# Binding the helix and strand face of a bacterial thioesterase domain protein

A tryptophan on a helix near the N-terminus is the landmark of this site on a bacterial thioesterase domain-containing protein. Beside it lie a glycine-rich strand and, farther along, an arginine and a phenylalanine from the C-terminal strand. All structures and outcomes described here were computed, and none came from an experiment.

Target sequence: MAGRPASPDHGRMHTLARTWIDDVLAGSPVTRALGIEVVAAAPEEVTLRLAFRHDLTTVPGVLHGGVVATLVDVAGAAASASGLTPGDAATGGATTQLDVSYAGAAGSDLTATATVLRRTRSATHSQVVVRDLDGEVVALAQVTSRIFH

Starting minibinder, 72 residues: QEEPELTPEQEEEFRKEFREENEKSAEEMYEKYRNGEYDPEDEEAAEMARLMGASFIFILLKVYERILKRYQ

Computed backbone of the complex, before any changes:
Amino acid sequence: MAGRPASPDHGRMHTLARTWIDDVLAGSPVTRALGIEVVAAAPEEVTLRLAFRHDLTTVPGVLHGGVVATLVDVAGAAASASGLTPGDAATGGATTQLDVSYAGAAGSDLTATATVLRRTRSATHSQVVVRDLDGEVVALAQVTSRIFH
Amino acid sequence: QEEPELTPEQEEEFRKEFREENEKSAEEMYEKYRNGEYDPEDEEAAEMARLMGASFIFILLKVYERILKRYQ
């Protein structure tokens, strides 16, 4: 398991990042309440899914925009954490900006893929694309995460 | 430094302990900031206090390092 990840492919996430994403983030109260699950996680790219449920809808058949925004927020946090190592000395983080553009009706299970576009010591800027089961984009977003030290 | 390789049993124990300690540390941090128990001249602490109502995810590296030492 230990070893330097191959540079460009799917370099392995550090155990710290993987543990936090899989056990802390995925287990958090809001993530569990909405049924948000981690599908894939790699350094600087994380994919989550959310199963459609009628109790998450704004109108019959369409997931509430706030639910979509929560999925986006969790995905951005996961992407921010995906590159952390013990050498970062980070103590915590918080979402400081969540910009969601709703591009289509969220009428099915959703998949959110978050990609880190820029990482500095104190901030991570991520793009999140949310797709329905047909692969259609239902939301596009940017998430800024503040990293405390 | 390279992390120790854990057995499946040690990994399960590590993950459970990390989750529990992370939750406890996060709750203590939240209470501290909610009660105003921070130095307002510390720019980072003041920013954290302002963000308490934001959509918000903690990452607690200190907990990870402390627990990992038990397996070295």

In the starting model, a short binder strand (I57 to I59) lay against target W20 and paired with the backbone of target G92. Binder helix 1 covered target T19, D23 and V24, helix 2 met target R146 and F148, and helix 3 reached target L16 and P86. Every mutation below was in the binder, and each design was made from the running best and compared with it.

## The binder strand and its surroundings

Design 1, F58Y+I59F+L61P, was computed to be about neutral. Binder Y58 lost the backbone hydrogen bond to target W20, while F59 gave up packing on target W20 and L84 and paired with target T91 instead of G92. Binder P61 only grazed target A90, and binder R19 gained contact with target D23. The starting design remained the running best.

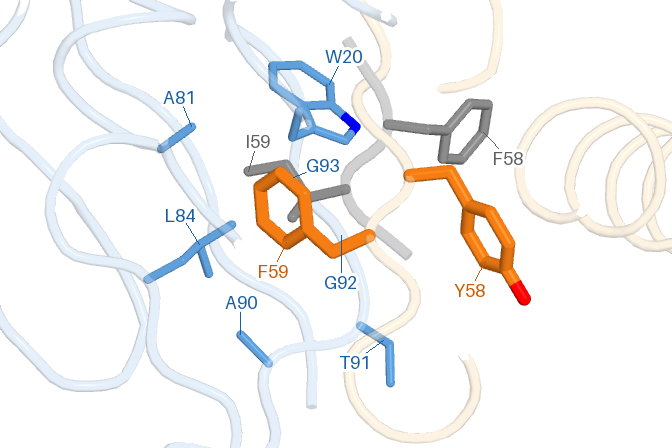
F58Y and I59F near target W20, T91 and G92, with old side chains in gray, new ones in orange and target residues in blue. Throughout, dashed lines are the polar contacts of just the one model drawn; the text counts only contacts that most of the models share.

F14Q+S55E, design 2, was expected to hurt, and no reliable binding pose emerged. Binder F14 had hardly reached target T19, but S55 had hydrogen-bonded to target D73. A glutamate there could bring two negative charges together, although the mutations were not tested separately.

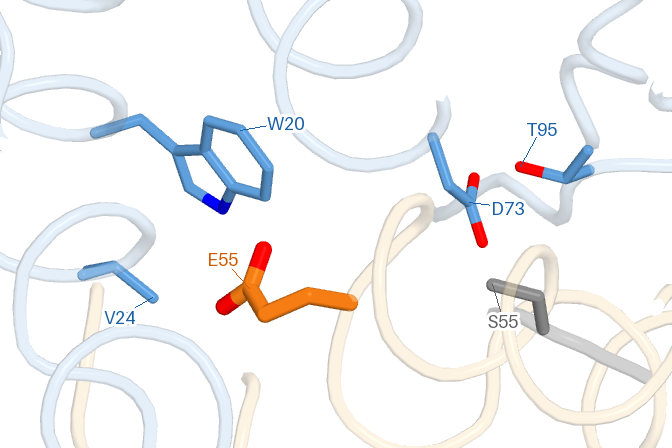
S55E near target D73 and T95, with the variant laid onto the earlier design's pose.

In design 3, F14L made little computed difference and was not kept. Like the phenylalanine, the leucine only brushed the target, at T15 and T19, so little packing seemed to be at stake.

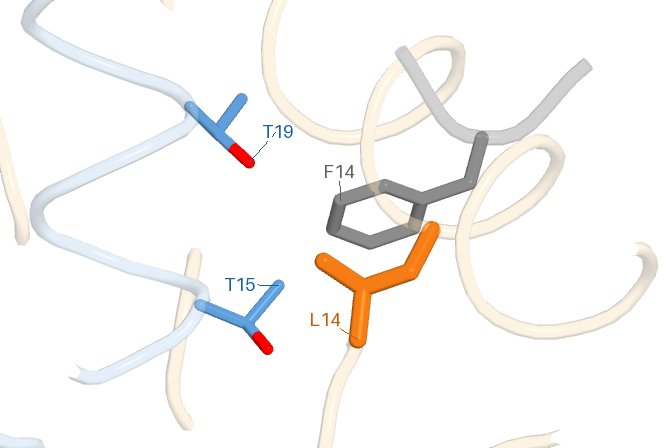
F14L beside target T15 and T19.

Design 4 carried I57H+I59F and was expected to help. Binder I57 had packed on target W20 and A77. H57 hydrogen-bonded to target W20 and the G93 backbone, and packed on target W20, V24, L25, G92 and G93. Binder F59 spread over target L16, T19, W20 and V24, with its backbone paired to target T91.

Histidine offers both a flat ring and polar nitrogens, which plausibly suited a greasy site lined with exposed backbone. The pair shared the credit, and this design became the running best.

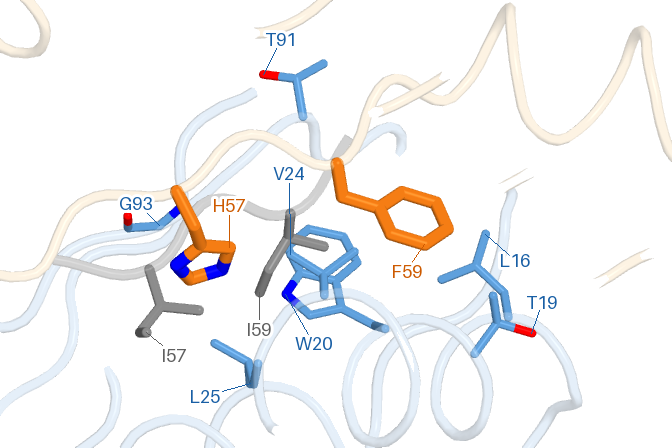
I57H and I59F among target L16, T19, W20, V24 and G93.

F59L+L61F (design 5) was computed to be strongly unfavorable. Binder L59 lost target T19 and V24, and its backbone partner shifted from target T91 to G92. Binder F61 added contacts with target P86 and A90, but H57 lost some packing and binder R19 lost its salt bridge to target D23. The strand may have been pulled out of place.

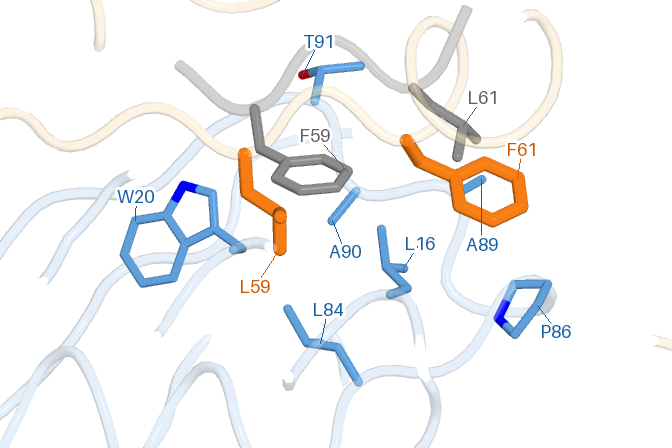
F59L and L61F near target L16, W20, P86 and A90.

## The F148 patch and the W20 helix

L51D was expected to hurt in design 6. Binder L51 had packed on target A94, T96, R146 and F148. The aspartate kept F148 and formed a salt bridge with target R146, but binder E44 lost its own bridge to that arginine. The likely net effect was less hydrophobic cover in exchange for a relocated charge pair.

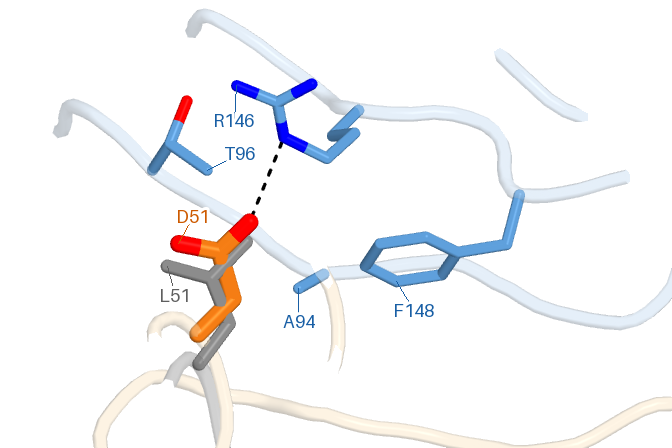
L51D among target A94, T96, R146 and F148.

Design 7, F56M, came out roughly even in the predictions and was set aside. Methionine packed on target A94 and F148 just as phenylalanine had, suggesting that an aromatic ring was optional here.

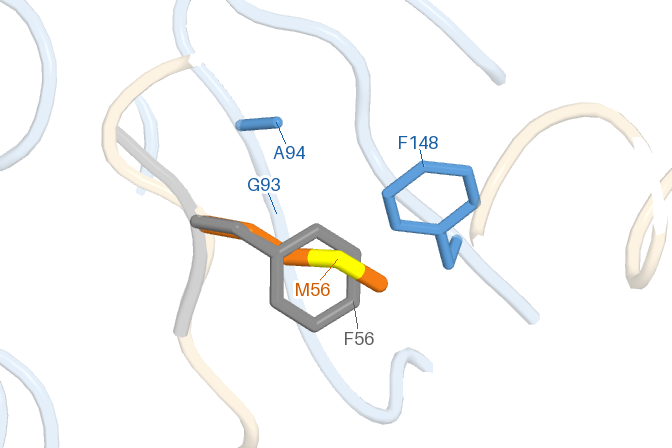
F56M beside target A94 and F148.

F59L alone, in design 8, was computed to be unfavorable. Leucine retained target L16, W20 and the T91 backbone pairing but no longer reached target T19 or V24. Binder H57 also lost contact with target G92. The broader phenylalanine apparently covered this helix face better.

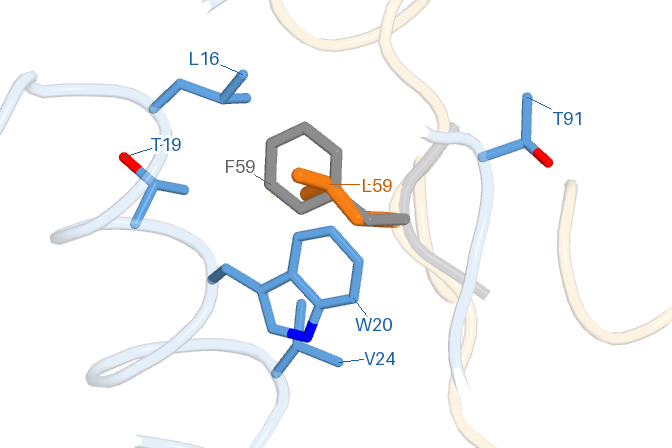
F59L against target L16, T19, W20 and V24.

With R15F, design 9 was expected to hurt binding. Binder R15 had formed a salt bridge with target D23, whereas phenylalanine merely packed on target T19 and D23. An exposed carboxylate probably preferred a partner that could donate a hydrogen bond.

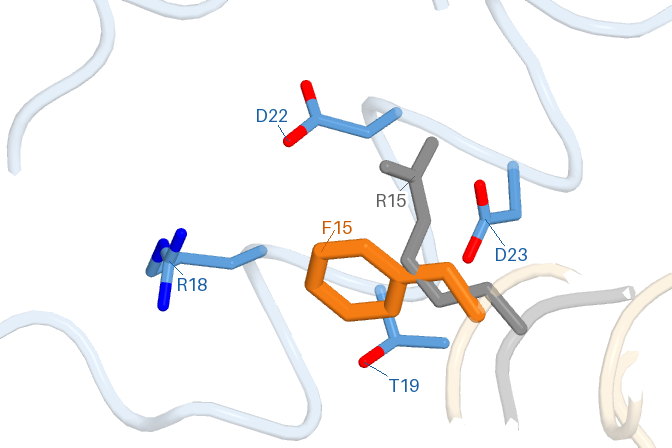
R15F near target T19 and D23.

Design 10 combined E3Y+R19E+E65A and was computed to be highly unfavorable, with no dependable pose. Binder E3 had hydrogen-bonded to target H14 and T15, R19 had bridged to target D23, and E65 had only skimmed target P86. Charge reversal beside D23 was a plausible cause, but the loss of E3 could also have mattered.

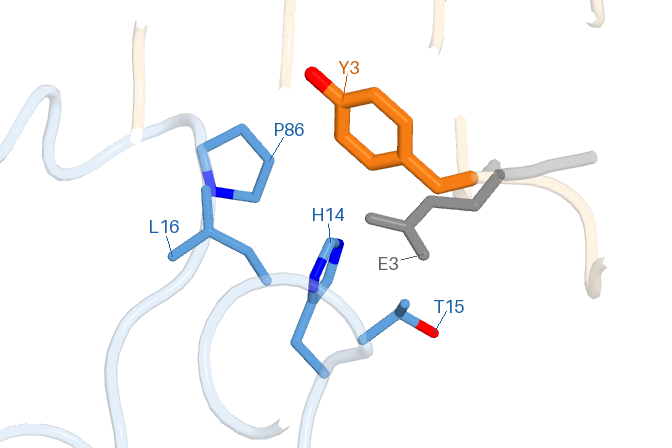
E3Y near target H14 and T15, with the variant laid onto the earlier design's pose.

## The strand and binder helices 1 and 2

H57L, design 11, was expected to hurt severely. The binder could no longer be placed with confidence. Leucine cannot make the side-chain hydrogen bonds that binder H57 made to target W20 and G93, and neither could the original isoleucine. This suggested that hydrophobic bulk alone served the position less well.

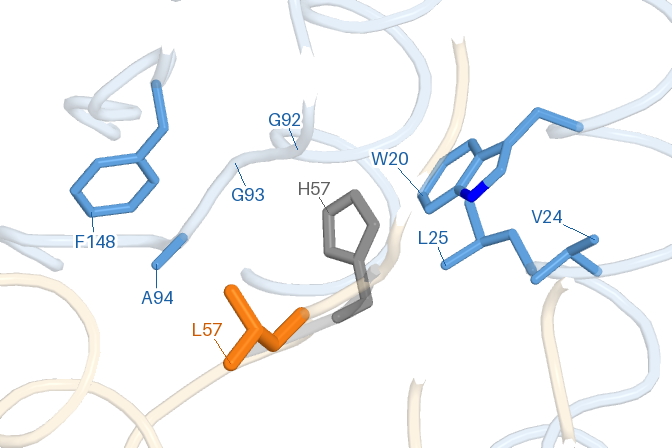
H57L near target W20, V24, L25 and G93.

For design 12, M29L+E44D+F59L, the computed effect was unfavorable. Binder position 29 made no lasting target contact with either residue. Binder D44 kept the salt bridge to target R146 but stopped packing on target F148 and H149. Binder L59 again missed target T19 and V24, a mutation that had already been unfavorable alone.

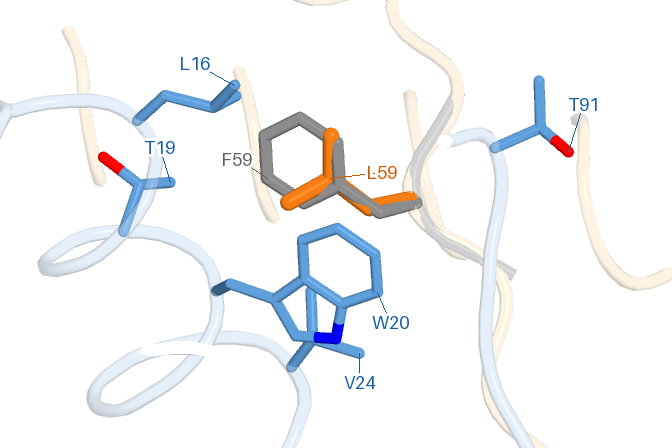
F59L beside target L16, T19, W20 and V24.

R15H+Y33L+F56L was computed to be favorable in design 13. Binder H15 replaced the salt bridge to target D23 with a hydrogen bond and also packed on target T19. Nearby, binder F14 gained target T19 and binder F18 gained target D23. Binder L56 kept target A94 and F148, while position 33 stayed clear of the target.

Helix 1 may have settled more closely, although some packing was lost elsewhere and no mutation was isolated. All three were carried into the new running best.

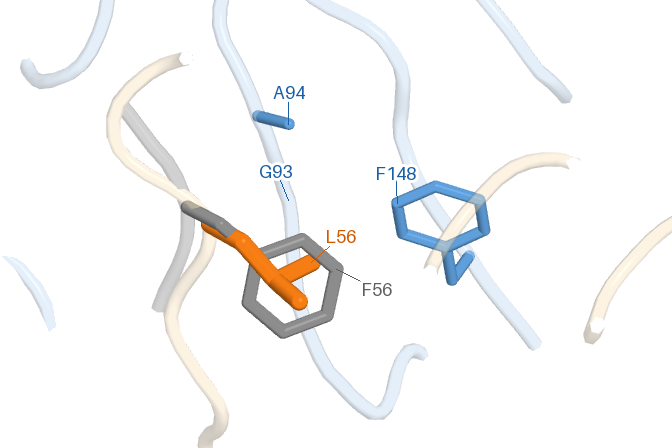
F56L beside target G93, A94 and F148.

Design 14, E44Q+F59L, was expected to hurt badly and gave no trustworthy pose. Glutamine removed the charge that binder E44 had paired with target R146, and leucine shrank the side chain lying on target L16, T19 and W20. Weakening two separate patches at once may have been too much.

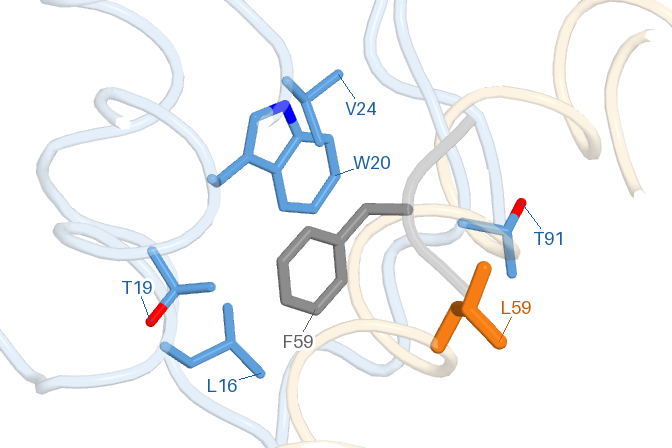
F59L near target L16, T19 and W20, with the variant laid onto the earlier design's pose.

The prediction for design 15, R19H+F59Y, was strongly unfavorable. Binder H19 exchanged the salt bridge with target D23 for a hydrogen bond to its backbone. Binder Y59 kept the ring's packing and added hydrogen bonds to target T19 and the L16 backbone, while binder Y64 lost its bond to that backbone. Either the missing charge or the crowded hydroxyl could have been responsible.

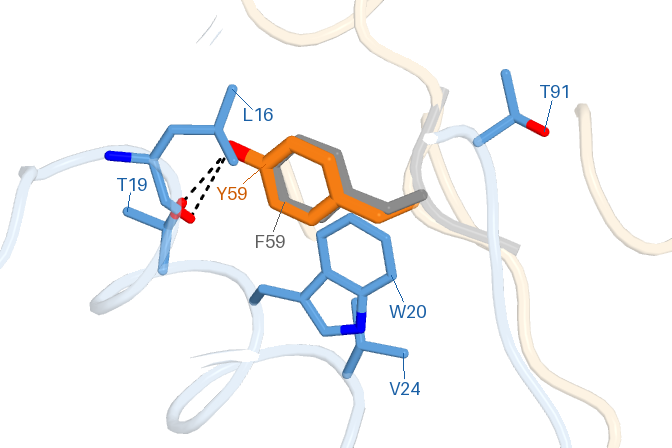
F59Y among target L16, T19, W20 and T91.

## Along the strand, helices and adjoining loop

F58L left design 16 about level in the predictions and was not adopted. Both side chains made only glancing contact with target V24, T91 and G92. Strand side chains alternate in direction, so position 58 probably faced away from the surface engaged by its neighbors.

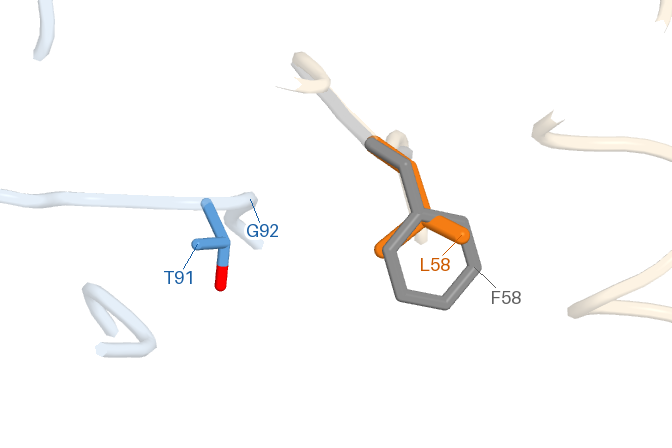
F58L near target T91 and G92.

In design 17, E13K was expected neither to help nor to hurt, and the running best stood. Neither residue contacted the target steadily, which could explain why reversing the charge was tolerated.

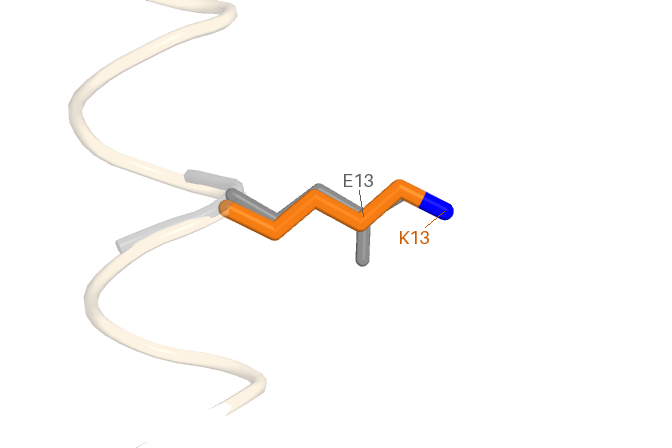
E13K, with no target residue close enough to be drawn.

H15M+E44D (design 18) was computed to be very unfavorable. Binder M15 still packed on target D23 but lost the hydrogen bond to it and the contact with target T19. Binder D44 preserved the glutamate's contacts with target R146, F148 and H149. That pointed toward position 15, as R15F had, though a cost from the shorter acid could not be excluded.

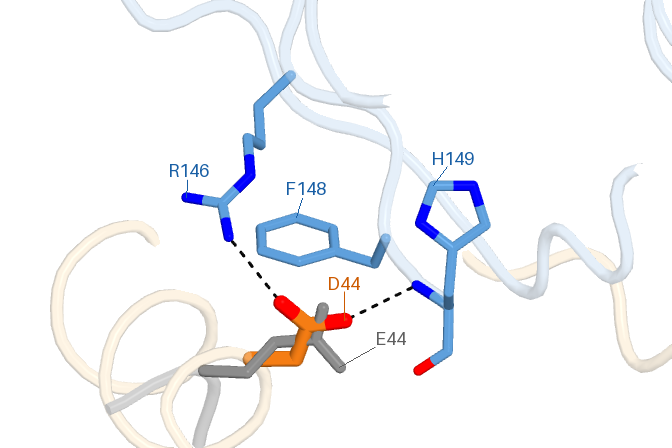
E44D beside target R146, F148 and H149.

Design 19, L60N, was expected to help and became the running best. Neither residue at this binder loop position had steady target contact, and binder E44 lost its hydrogen bond to the target H149 backbone. The contacts did not explain the gain.

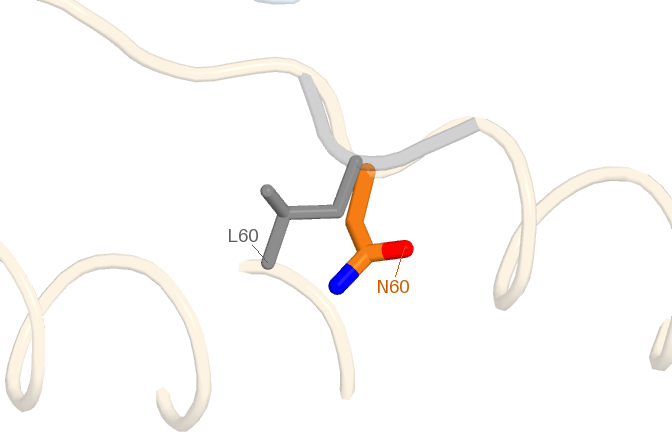
L60N, with no target residue near enough to be shown.

## The resulting interface

The best design overall was design 19, carrying R15H+Y33L+F56L+I57H+I59F+L60N. It was computed to be far more favorable than the start, with a confidently predicted interface.

Final sequence: QEEPELTPEQEEEFHKEFREENEKSAEEMYEKLRNGEYDPEDEEAAEMARLMGASLHFFNLKVYERILKRYQ

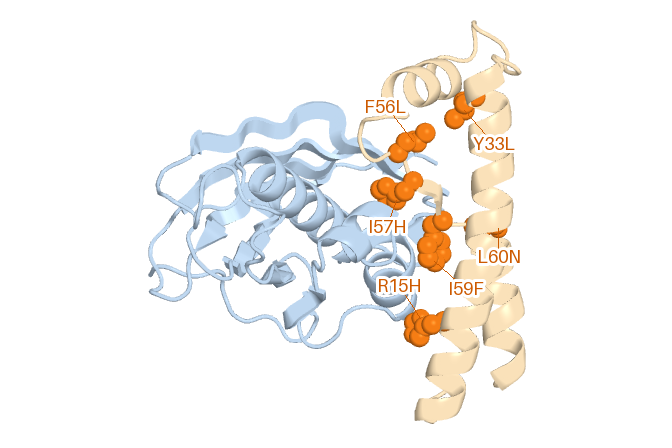
The final complex, with the target in pale blue, the binder in pale orange and side chains that differ from the start as orange spheres.

## What the target wants from a binder

The predictions favored a short binder strand paired with the backbone of target T91 and G93. It did best with histidine at 57, packing and hydrogen-bonding at target W20 and G93, and phenylalanine at 59, covering target L16, T19 and W20. Leucine was disfavored at both positions.

At target D23, the models favored a hydrogen-bond donor at binder 15 and arginine at 19. Around target A94, T96 and F148, they favored leucine over aspartate at binder 51 and accepted several hydrophobic residues at 56. The best design also kept binder E44 and E47 against target R146, and S55 against target D73.

Binder positions 13, 14 and 58 tolerated the single mutations tried. The predictions argued against nonpolar residues at 15 and, less certainly because these mutations came in combinations, against tyrosine at 59, removing the charge at 44, and placing acids beside target D23 or D73.